# Minibinder variants against a STAS-like domain-containing protein from Bacillaceae

Target sequence: MNINVFDIIGRSALSMSKGNDLYEVIIRHIKKGEKITLNFENVEMFASLFFNTSIGRLLKDYKPEELSEKVRFENLTPVGKDLLRRSIRNSAEYFSNESVRTAIDKVVPEIEGKDR

Starting 87-residue binder: SIKYEELDPEDKEVVDSLKKMPIVIKKLEKKLGVKRPMSSNEILIYYANHIKEFKELTKSVLGVDDKELNKILKNYFGQIPYPFLLQ

The site includes target loop residues Arg11, Ser12, Leu14 and Ser15, nearby Lys18, and helical surfaces around Leu49, Asn52, Tyr94 and Val107. All structures and binding outcomes here are computed, and none has been measured. Each variant is compared with the template, the best design up to that point.

## Helix 2 and the loop contacts

A48N replaces a helix 2 alanine that packs on target Ala103 and Lys106. It confers improved predicted binding and is carried forward. Asn48 only grazes target Val107, and the binder shifts, gaining packing on target Lys18 but losing contacts with target Ile104, Glu110 and Ile111. These contacts do not explain the gain.

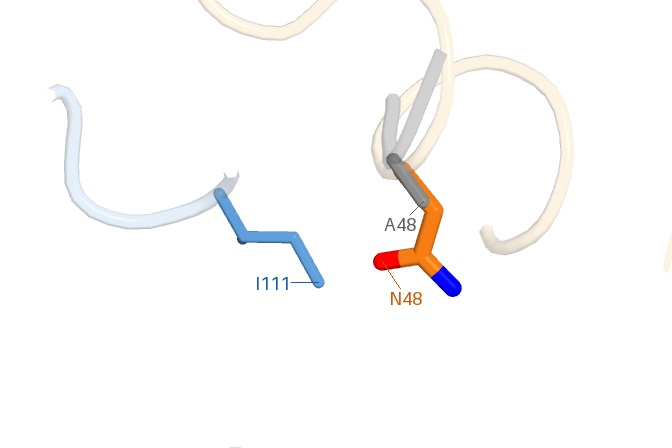
A48N near target Ile111, with the old side chain gray, the new one orange and target residues blue. The close-ups each come from a single predicted structure, whose polar contacts are dashed; only those that persist from model to model count as bonds in the text.

I2L and P81F alter two loop residues: Ile2 lies against target Arg11, Ser12, Glu44 and Met45, and Pro81 against target Asn90. The pair renders the binder stickier in the model, and both changes join the template. Leu2 keeps all but the Glu44 contact, Phe81 meets target Tyr94, and binder Gln79 moves its packing from target Leu49 to Ser48. Aromatic packing may help, but neither change is tested alone.

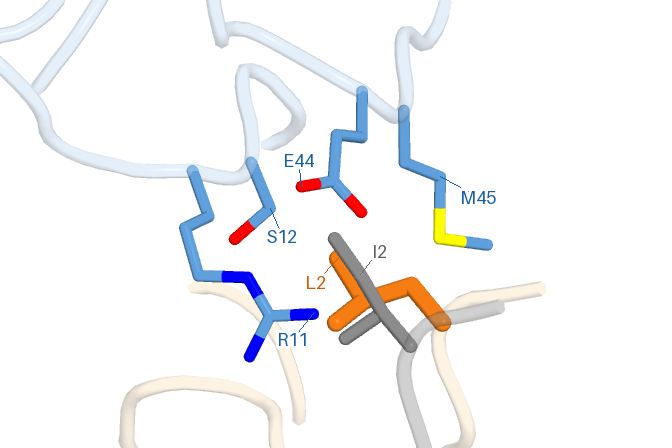
I2L beside target Arg11, Ser12, Glu44 and Met45.

V14R replaces a helix 1 valine nestled against target Leu14, Ser15 and Leu49. It produces much weaker predicted binding. The variant cannot be placed reliably, probably because a long, charged side chain fits poorly between two leucines.

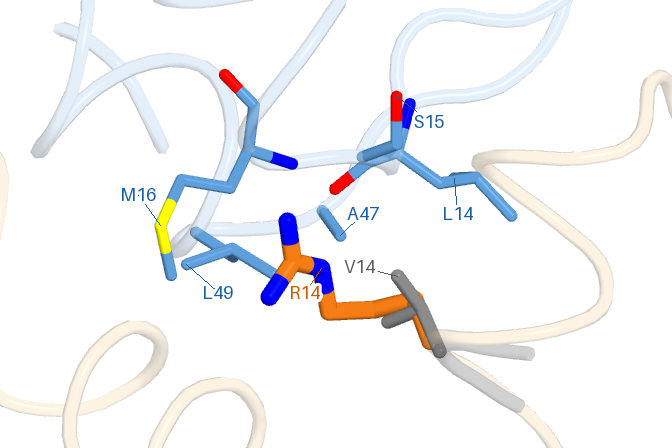
V14R on the template's pose, near target Leu14, Ser15 and Leu49.

## The periphery of the interface

I51M in helix 3 and L85G in helix 5 change residues with no persistent target contact. The verdict is reduced predicted binding. Neither new residue engages the target, although the pose shifts and binder Tyr82 reaches target Arg57. The cause of the loss is unclear.

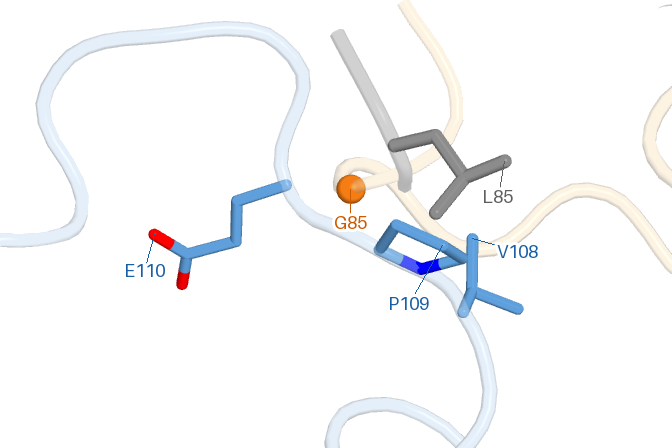
L85G near target Val108, Pro109 and Glu110.

N41K and N48A alter two helix 2 asparagines, neither in stable contact in the current template. The computed outcome is essentially no change, and the template stays. Lys41 brushes target Glu93, and Ala48 brushes target Ala103, Lys106 and Val107. Restoring alanine is thus tolerated, at least alongside Lys41.

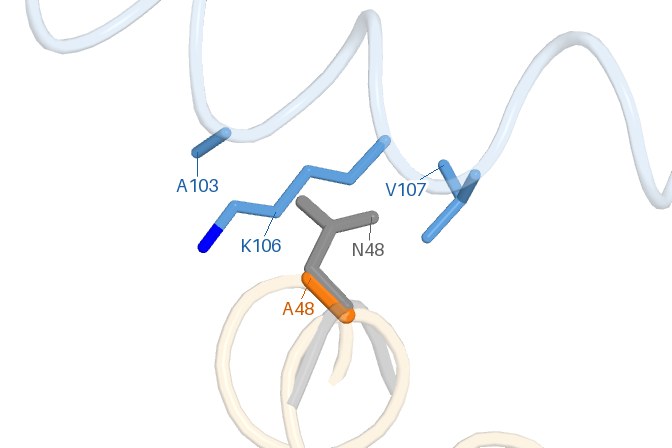
N48A beside target Ala103, Lys106 and Val107.

Y47M and I51M replace residues in helices 2 and 3 that now have no regular target partner. Judged against the template, they diminish predicted binding. Neither methionine finds a partner, while a shifted pose gives binder Phe81 a backbone hydrogen bond to target Asn52. Both weaker methionine variants share I51M, which makes it a suspect without isolating it.

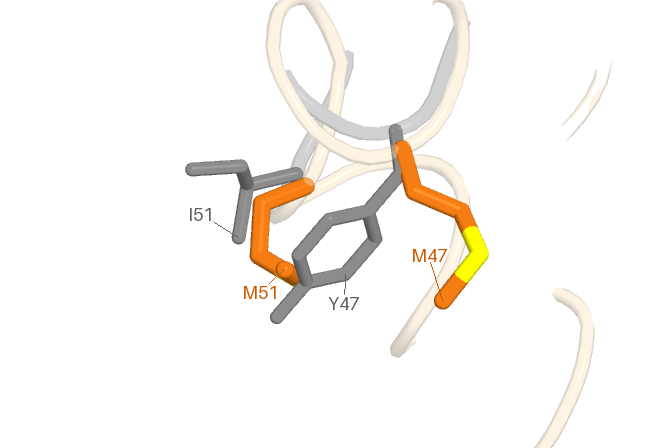
Y47M and I51M, with no target residue close enough to draw.

## The polar network and its neighbors

Q79K replaces a helix 4 glutamine that hydrogen-bonds to the backbone of target Ser48 and Leu49 and, through its own backbone, to target Asn52. The modelled binder is far less sticky, and no dependable pose emerges. A glutamine amide both donates and accepts hydrogen bonds, whereas lysine only donates and brings a charge that may not suit this spot.

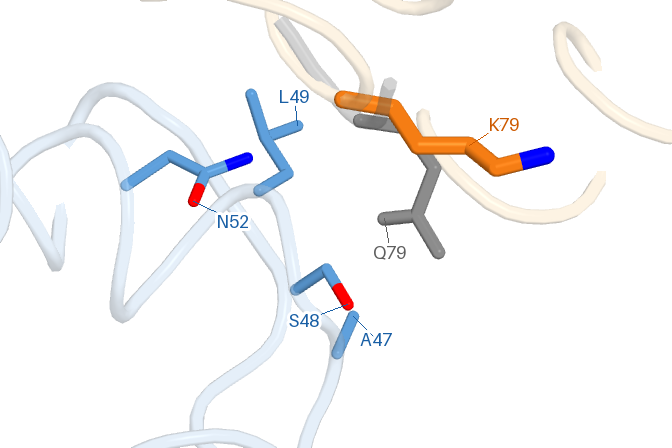
Q79K on the template's pose, near target Ala47, Ser48, Leu49 and Asn52.

D11N changes a helix 1 aspartate that hydrogen-bonds to target Ser12 and the backbone of target Leu14 and Ser15, and forms a salt bridge with target Lys18. It produces much weaker predicted binding, with no trustworthy placement. Asparagine has nearly the same shape, so the loss points to the charge and the two acceptor oxygens of the carboxylate.

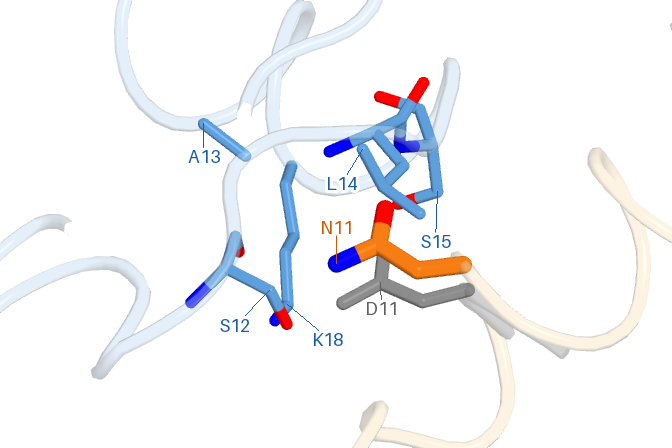
D11N on the template's pose, among target Ser12, Leu14, Ser15 and Lys18.

L57F changes a helix 3 residue without a lasting contact, and F81V replaces the ring resting on target Tyr94. The verdict is roughly unchanged predicted binding, and neither is kept. Val81 still packs on Tyr94 and Phe57 stays unengaged, while a shift brings binder Ile45 to target Ile104 and binder Tyr82 to target Arg57. In this pairing, position 81 appears not to need a ring.

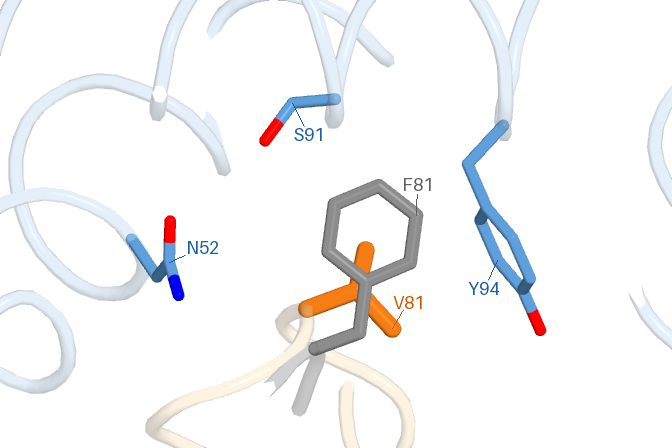
F81V near target Asn52, Ser91 and Tyr94.

L2N replaces the leucine covering target Arg11, Ser12 and Met45, and Q87I changes the unengaged C-terminal residue. The computed outcome is a large loss. Asn2 lets go of the target, Ile87 only skims target Val108 and Ile111, and binder Gln79 loses its bond to target Asn52. Binder Tyr82 gains packing on target Arg57 and Phe95. Lost nonpolar cover at position 2 is a plausible cause, though Q87I may contribute.

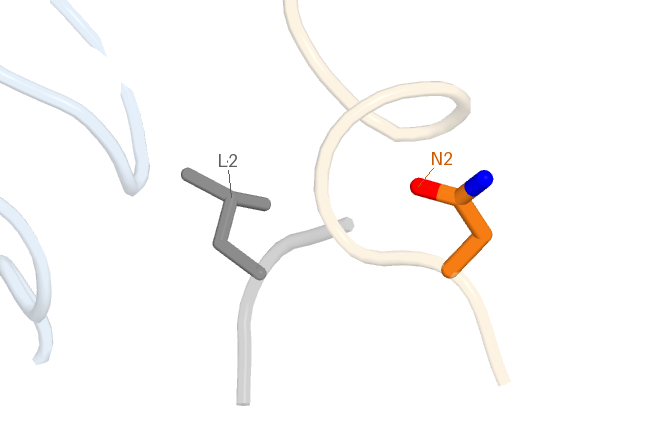
L2N, with no target residue within drawing range.

D11S returns to the aspartate that links target Ser12, Leu14, Ser15 and Lys18. It confers diminished predicted binding, though less severely than D11N. Ser11 retains only packing on Leu14, and binder Glu10 moves from Lys18 to target Ser17. Both replacements lack the carboxylate, which supports its importance.

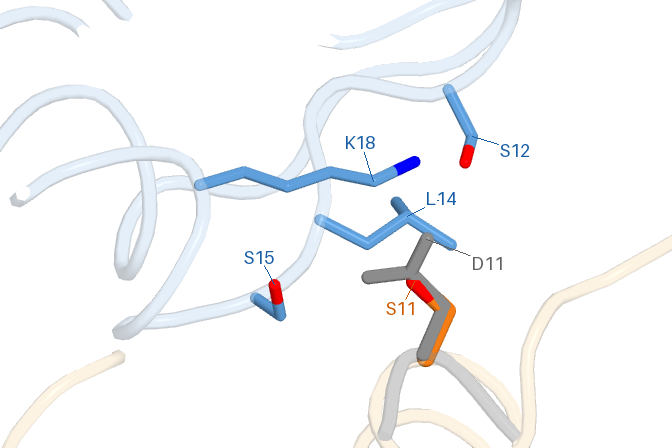
D11S among target Ser12, Leu14, Ser15 and Lys18.

E10Q and V15T alter helix 1, where Glu10 packs on target Ser15 and Lys18 and Val15 lightly touches target Leu14. They render the binder less sticky in the prediction. Both new residues keep these contacts, and binder Asp11 even adds a hydrogen bond to Ser15. Removing negative charge near Lys18 or adding polarity beside Leu14 could be responsible.

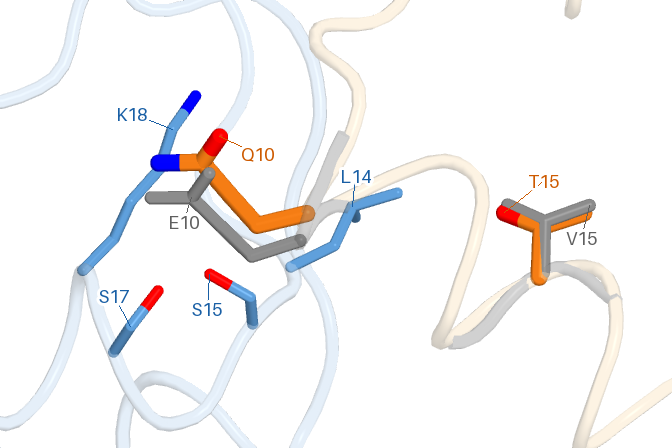
E10Q and V15T near target Leu14, Ser15, Ser17 and Lys18.

## Packing around target Leu14, Leu49 and Asn52

L7I changes a loop residue lying on target Leu14, and N75S a helix 4 residue lying on target Leu49. Together they produce far weaker predicted binding, and the pose is unresolved. Altered branching at position 7 or shorter reach at position 75 may loosen the fit around these leucines.

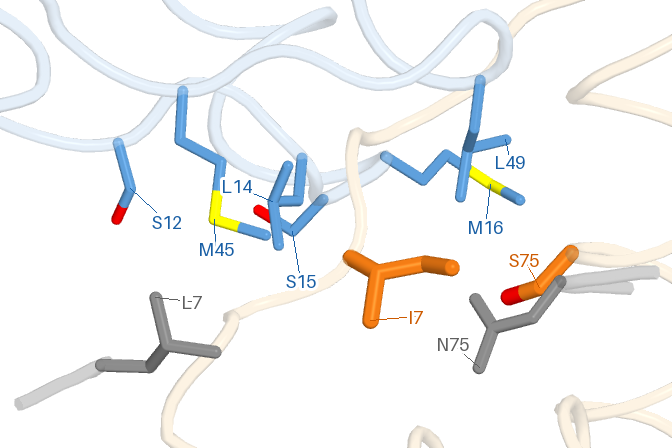
L7I and N75S on the template's pose, near target Leu14, Met16 and Leu49.

L7V, E10S, Q79R and F81M replace residues that touch, respectively, target Leu14, Ser15 and Lys18, Ser48 through Asn52, and Tyr94. The verdict is sharply reduced predicted binding, without a credible pose. No single change can be blamed, although a positive residue at position 79 echoes Q79K.

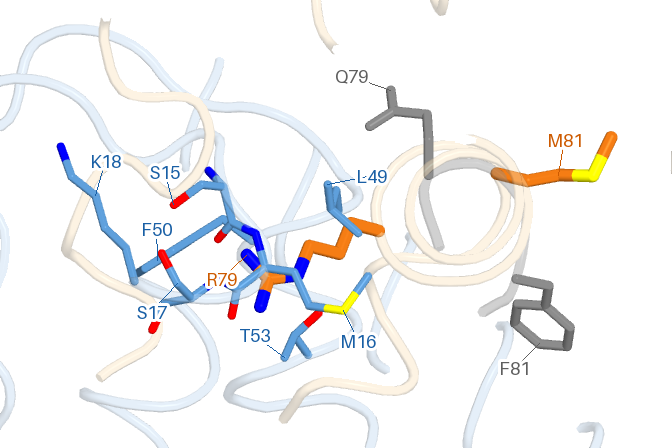
Q79R and F81M on the template's pose, near target Met16, Leu49, Phe50 and Thr53.

I51L, F77L, I80L and L85G change residues in helices 3 to 5, none in sustained contact with the target. The computed outcome is an improvement, and all four enter the template. Leu51 and Leu77 remain unengaged, while Leu80 grazes target Asn52 and Gly85 grazes target Met16. The pose shifts, and binder Tyr82 packs on target Thr53 and Arg57 and hydrogen-bonds to the latter. The benefit may therefore be indirect. Tyr82 also packs on Arg57 in weaker variants, so the hydrogen bond and the Thr53 contact are likelier contributors.

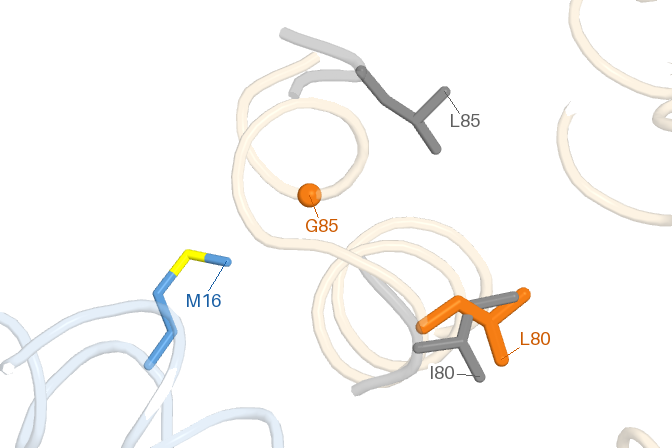
L85G and I80L, with target Met16.

E6D, V14I, N48V and F84I come together. Glu6 forms a salt bridge with target Arg11, Val14 packs on target Leu14, Ser15 and Leu49, Asn48 now rests on target Val107, and Phe84 has no fixed partner. The set greatly diminishes predicted binding. Ile14 and Val48 preserve their contacts and Ile84 brushes target Glu112, but the shorter Asp6 loses the salt bridge. The shifted binder also loses Asn75 packing on target Leu49 and the hydrogen bonds from Gln79 to target Asn52 and Tyr82 to target Arg57. These combined losses probably account for the drop.

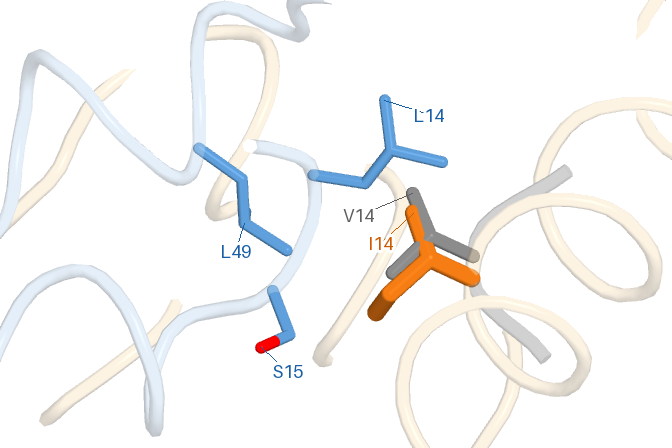
V14I against target Leu14, Ser15 and Leu49.

L86G removes a helix 5 side chain that no longer has a consistent target contact. It leaves the modelled binder less sticky. Gly86 is also unengaged, and the pose shifts. Glycine may loosen the helix carrying binder Tyr82, but the contacts offer no explanation.

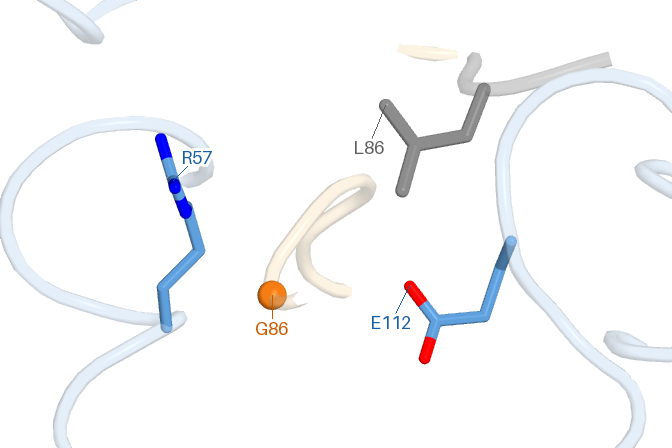
L86G near target Arg57 and Glu112.

## The best design and its interface

The best design carries I2L, A48N, I51L, F77L, I80L, P81F and L85G. Its predicted binding is far better than that of the starting binder, and its interface is modelled with confidence.

Final sequence: SLKYEELDPEDKEVVDSLKKMPIVIKKLEKKLGVKRPMSSNEILIYYNNHLKEFKELTKSVLGVDDKELNKILKNYLGQLFYPFGLQ

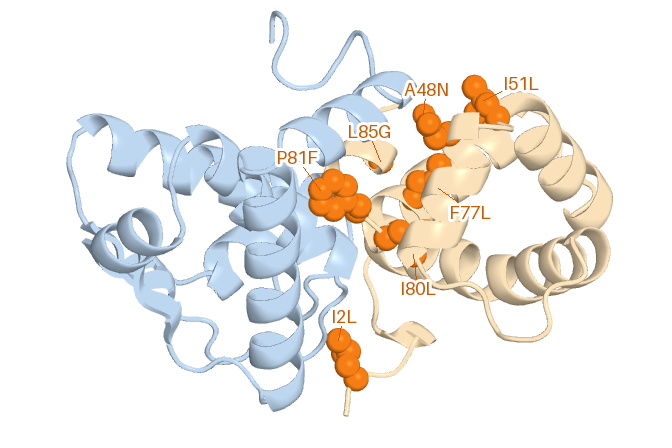
The final complex, with the target pale blue, the binder pale orange and side chains that differ from the start as orange spheres.

The predictions most clearly favor three binder residues: Asp11 for the target loop from Ser12 to Ser15 and for Lys18, compact nonpolar Val14 between target Leu14 and Leu49, and neutral Gln79 for the backbone of target Ser48 and Leu49. They disfavor asparagine or serine at position 11, arginine at 14, a positive charge at 79 and glycine at 86.

Variants with several changes give less certain support to a nonpolar residue at binder position 2, Glu6 reaching target Arg11, Glu10 near target Lys18, Leu7 and Asn75 on the two target leucines, and Tyr82 bonded to target Arg57. Binder position 81 appears to accept phenylalanine or valine against target Tyr94, and position 51 fares better in combinations with leucine than with methionine.